# Nanobody swaps against a Rhodobacterales monooxygenase

The target is antibiotic biosynthesis monooxygenase from Rhodobacterales.

Target sequence: MGKVLLTGTMRCDADEVDAVLSLMAKHERLSQAESGCLSFELWQDELDPCSFHVNEVFRSERDFEAHQERTHSSDWGRVTRHMPRDFTKSTA

Starting nanobody, numbered sequentially: QLQLVESGGGLVQAGGSMRLSCAASGSISRYGMGWHRQAPGKQRELVAAIIKEYTFYDDSVKGRFTISRDNTKNTVYLQMNSLKVEDTAVYYCARLGASEDSSGYWGQGTQVTVSS

All structures and changes in binding described here are computed predictions, not measurements.

## I51R + F56Y

The binder's I51 rests on target L5, T7 and N55, and its F56 on S90 and T91. What does I51R + F56Y do in CDR2?

Prediction: The candidate scores far below the parent sequence, with no reliable pose. A charge beside target L5 may be costly, though the added hydroxyl could also matter.

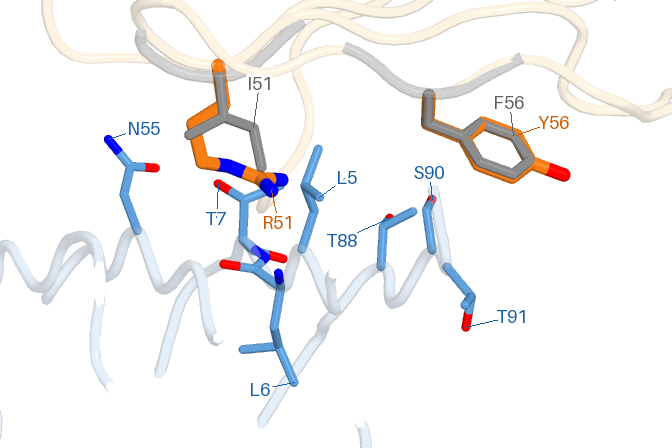
I51R + F56Y overlaid on the parent pose near target L5, N55 and S90, with old side chains gray, new ones orange and target residues blue. Here and below, any dashes link polar atoms that lie close in one sampled model; the text goes by what most predictions agree on, which may be fewer bonds.

## R95S + E100Q

In CDR3, R95 grazes target H53 and E100 has no lasting contact. How does R95S + E100Q fare?

Prediction: It ranks lower. Neither new residue holds onto the target, and the pose shifts, separating binder Y31 from target H53. The effect may be indirect, through loop shape.

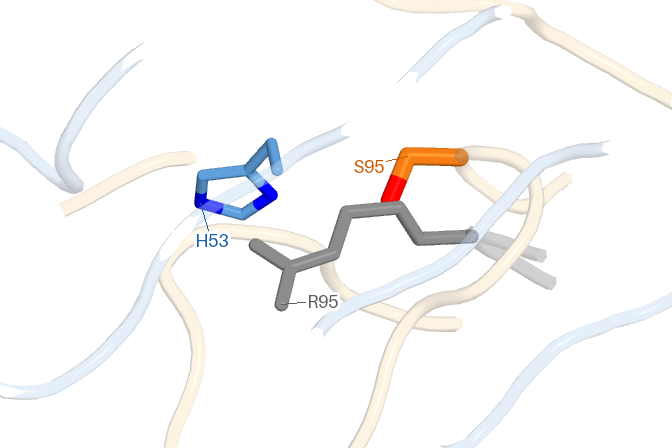
R95S beside target H53.

## Y31G + F56L

Y31 in CDR1 lies against target W43 and H53, and binder F56 against S90 and T91. What follows from Y31G + F56L?

Prediction: The candidate ranks far lower and has no convincing placement. Losing aromatic surface or loosening CDR1 with glycine may be responsible.

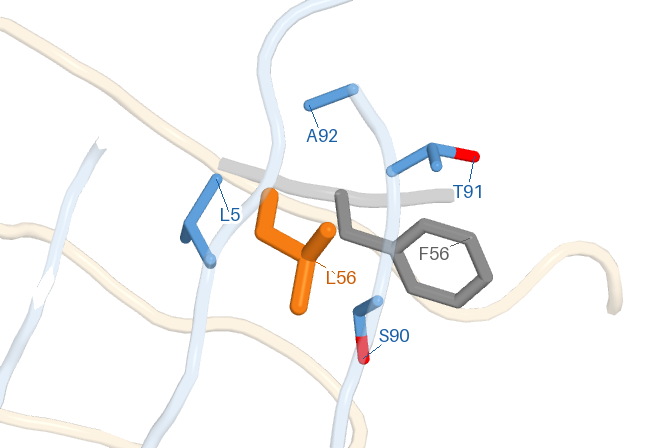
F56L near target L5, S90 and T91.

## G32D + L96S

G32 in CDR1 brushes target T7 and N55, while L96 in CDR3 leans on T7. What about G32D + L96S?

Prediction: This pair scores far below the parent sequence, without a dependable pose. Aspartate may crowd a tight spot, while serine gives up leucine's nonpolar packing.

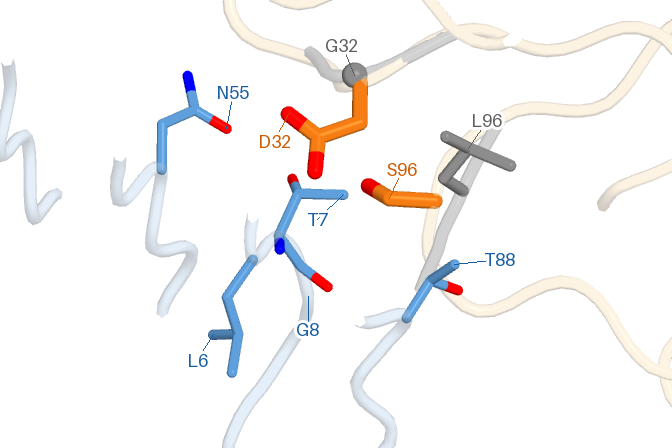
G32D + L96S overlaid on the parent pose near target T7 and N55.

## F56V + G97D

Binder F56 meets target S90 and T91, and the backbone of CDR3's G97 hydrogen-bonds to T9 and T88. Where does F56V + G97D land?

Prediction: It ranks lower. V56 keeps the old contacts and adds target K3, L5 and A92, but D97 loses the backbone bonds. Glycine probably permits a close approach to the target's strands that aspartate obstructs.

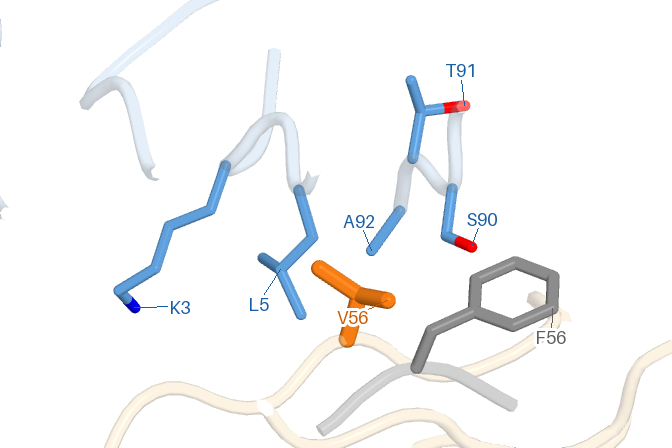
F56V among target K3, L5, S90, T91 and A92.

## R30A + G32N

In CDR1, R30 touches target W43 and bonds through its backbone to N55, while G32 skims T7 and N55. What does R30A + G32N bring?

Prediction: It scores far below the parent sequence, and no clear pose emerges. Position 32 may lack room for a side chain, although losing arginine's packing is another explanation.

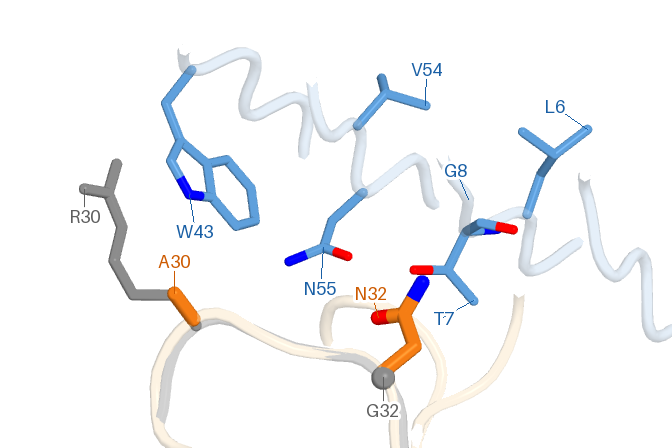
R30A + G32N overlaid on the parent pose near target T7, W43 and N55.

## I51Y + K52R

In CDR2, I51 contacts target L5, T7 and N55, and K52 hydrogen-bonds to S39. How does I51Y + K52R compare?

Prediction: The candidate ranks much lower, its placement uncertain. Arginine preserves the charge, so the shape or combined bulk of the new side chains may be the problem.

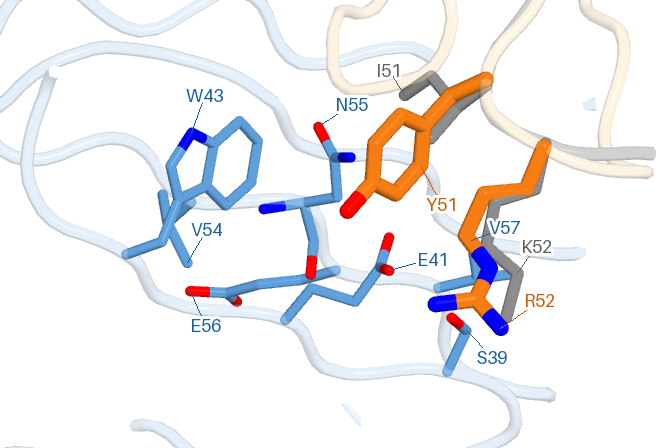
I51Y + K52R overlaid on the parent pose near target S39, E41 and N55.

## I51N + K52N

With binder I51 on target L5, T7 and N55, and K52 bonded to S39, what happens under I51N + K52N?

Prediction: It scores far below the parent sequence and finds no settled pose. Asparagine may be too polar to replace isoleucine and too short to replace lysine.

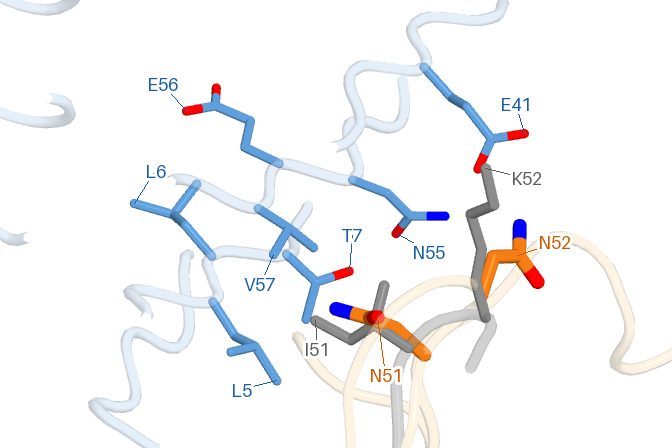
I51N + K52N overlaid on the parent pose near target L5, E41 and N55.

## K52I + F56V

Binder K52 bonds to target S39, and F56 covers S90 and T91. What comes of K52I + F56V?

Prediction: The pair ranks far lower, with no trustworthy pose. F56V retains a pose alongside G97D, so suspicion falls on isoleucine, whose side chain cannot make lysine's hydrogen bond.

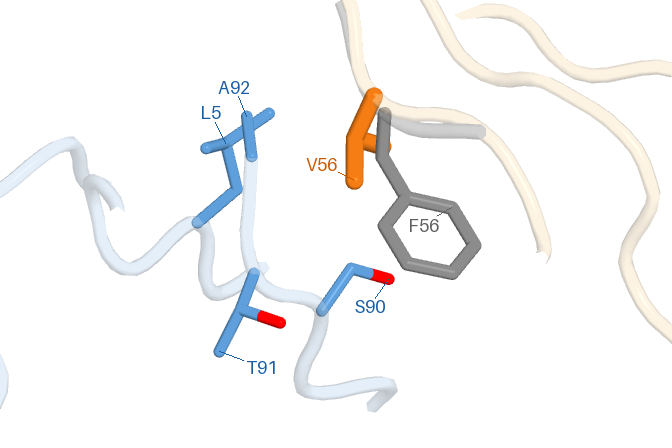
F56V near target L5, S90 and T91.

## R30Y + F56Q

Binder R30 engages target W43 and N55, while F56 sits on S90 and T91. How does R30Y + F56Q do?

Prediction: It scores well below the parent sequence, a large drop that leaves the pose unresolved. Glutamine may replace the phenyl ring's packing poorly, but neither swap is isolated.

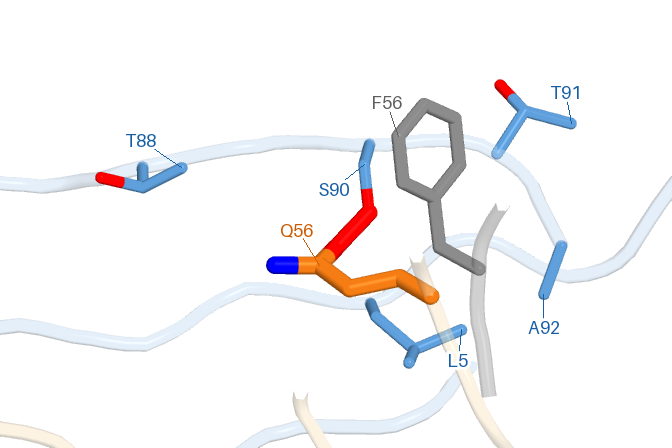
F56Q near target L5, S90 and T91.

## Y54N + G97F

Y54 in CDR2 nestles against target K3, L5, L38 and V57, and binder G97 bonds to T9 and T88. What does Y54N + G97F yield?

Prediction: The candidate ranks far lower and cannot be placed reliably. Asparagine probably covers the largely nonpolar patch poorly, and phenylalanine may block the backbone's approach.

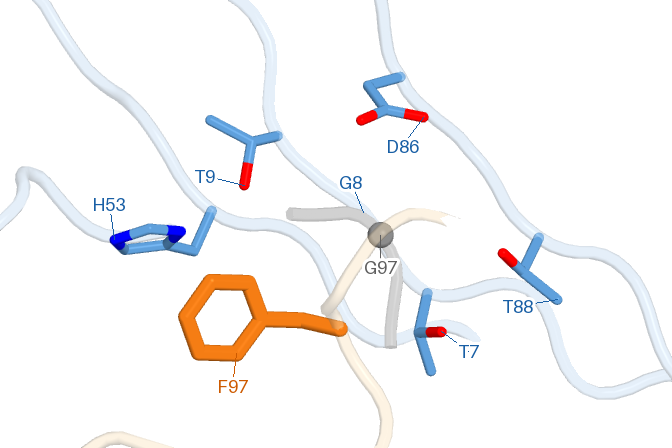
G97F near target T7, T9 and T88.

## I51Y + E100P

Binder I51 lies on target L5, T7 and N55, whereas E100 has no stable partner. What is the effect of I51Y + E100P?

Prediction: It scores below the parent sequence. The nanobody adopts a different pose, with Y51 at target D18, L21 and S22, and P100 against E41 and W43. Proline may reshape CDR3 enough to disfavor the original arrangement.

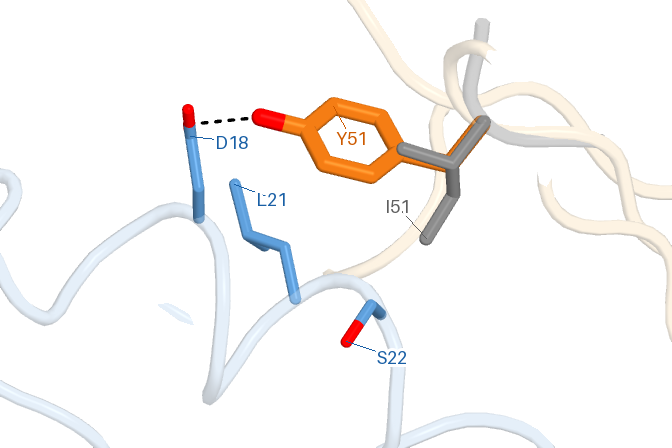
I51Y near target D18, L21 and S22, with the old binder overlaid on the new pose.

## A98Y + S99G

In CDR3, A98 lightly contacts target T9 and D86, and S99 just reaches D86. Where does A98Y + S99G stand?

Prediction: It ranks about level with the parent sequence and is not kept. Y98 settles on target T9 and the G99 backbone bonds to D86, yet these contacts bring no clear gain.

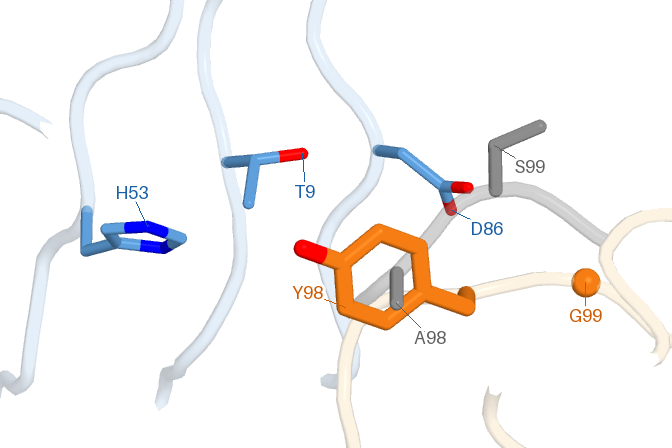
A98Y + S99G near target T9, H53 and D86.

## I51Y + S102E

Binder I51 touches target L5, T7 and N55, while CDR3's S102 makes no persistent contact. What about I51Y + S102E?

Prediction: The candidate scores about the same, and the parent sequence stays. Y51 hydrogen-bonds to target S39 and E41, and E102 grazes T9 and S51. Losses elsewhere, including a bond from binder G97 to target T9, may offset this. Since tyrosine can fit here, K52R looks more suspect in I51Y + K52R.

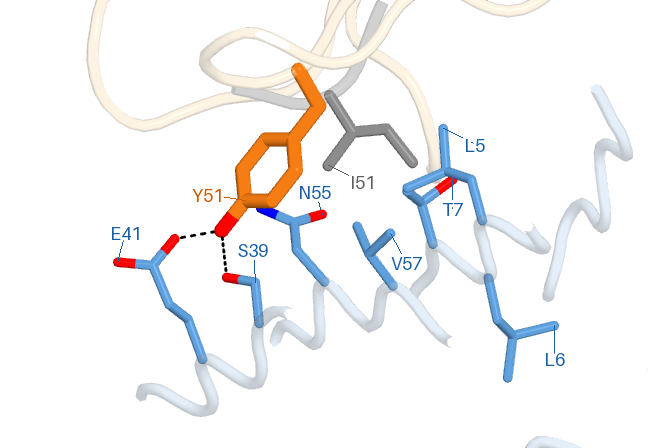
I51Y among target L5, S39, E41, N55 and V57.

## Y31T + R95T

Binder Y31 rests against target W43 and H53, and R95 brushes H53. How does Y31T + R95T fare?

Prediction: It ranks higher and becomes the parent sequence. Neither threonine holds a target contact, but the pose shifts. Binder K52 now bonds to the backbone of target L38 and I51 trades L5 for V57, while binder R30 leaves W43 and N55. Smaller side chains may let the nanobody seat differently, though the contacts alone do not explain the gain.

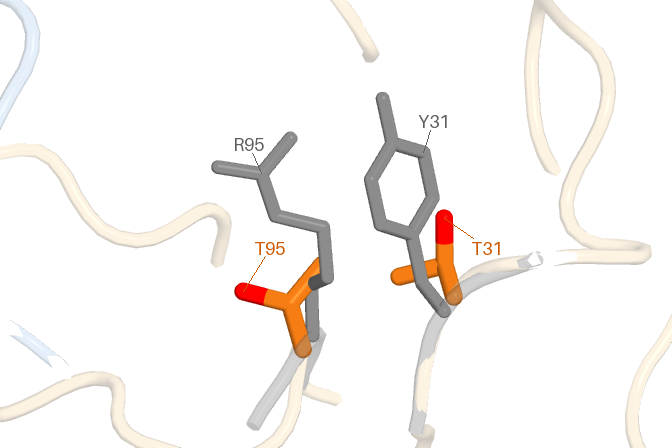
Y31T + R95T, with the old binder overlaid on the new pose.

## F56W + L96M

Binder F56 now spans target K3, V4, L5, V57 and S90 through A92. Binder L96 touches L5 and N55, bonding to the latter through its backbone. What does F56W + L96M do?

Prediction: It scores far below the parent sequence, with no credible pose. Both swaps remain hydrophobic, which suggests that size and shape matter at one or both sites.

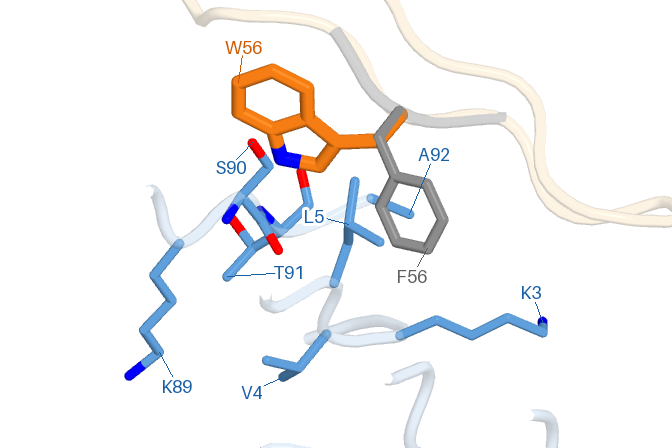
F56W overlaid on the parent pose near target K3, L5, S90 and A92.

## T95R + A98Y

In CDR3, T95 lacks a regular partner and A98 only skims target H53. What follows from T95R + A98Y?

Prediction: The candidate scores above the parent sequence, and both swaps are kept. The restored R95 forms a salt bridge with target E46. Y98 lies against target W43 and H53 and hydrogen-bonds to W43 and E46. The shifted pose may let it use the aromatic patch that binder Y31 vacates, which would fit the lack of gain from A98Y + S99G. Either swap could contribute.

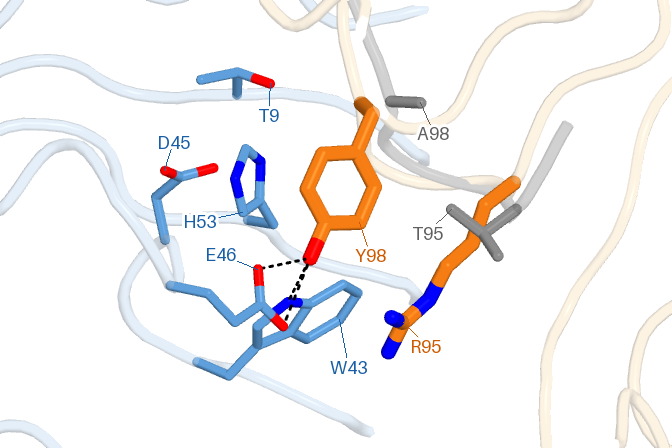
T95R + A98Y near target W43, E46 and H53.

## Y31T + A98Y: the overall best

The best design carries Y31T + A98Y, with position 95 back to arginine, and ranks far higher than the starting nanobody in predicted binding.

Final sequence: QLQLVESGGGLVQAGGSMRLSCAASGSISRTGMGWHRQAPGKQRELVAAIIKEYTFYDDSVKGRFTISRDNTKNTVYLQMNSLKVEDTAVYYCARLGYSEDSSGYWGQGTQVTVSS

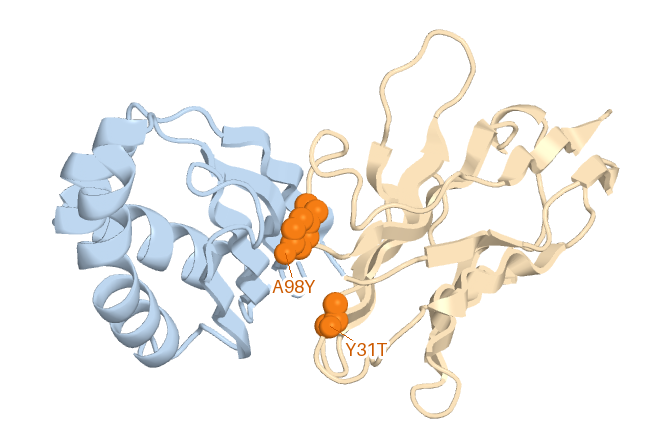
The final complex, with the target pale blue, the binder pale orange and the Y31T + A98Y side chains as orange spheres.

## What does this target want from a binder?

In CDR2, the predictions favor aromatic packing: Y54 on target K3, L38 and V57, and F56 across the strands around L5 and S90. They also favor lysine at 52, reaching target L38 and S39, and isoleucine at 51 against N55, where tyrosine can be tolerated.

In CDR3, they favor a close backbone approach, with L96, G97 and S99 bonding to the target surface formed by T7, T9, H53 and N55. With the smaller threonine at 31, tyrosine at 98 suits target W43 and H53, and arginine at 95 complements E46. The framework adds L46 against target T88 and K62 bonded to T91 and A92.

Candidates that replace binder G32, K52, Y54, F56, L96 or G97 all rank lower, as do those that change R30 in the starting pose. The predictions therefore argue against enlarging those glycines or assuming that a similar side chain will fit, although every swap comes paired, so blame on any single position is an inference.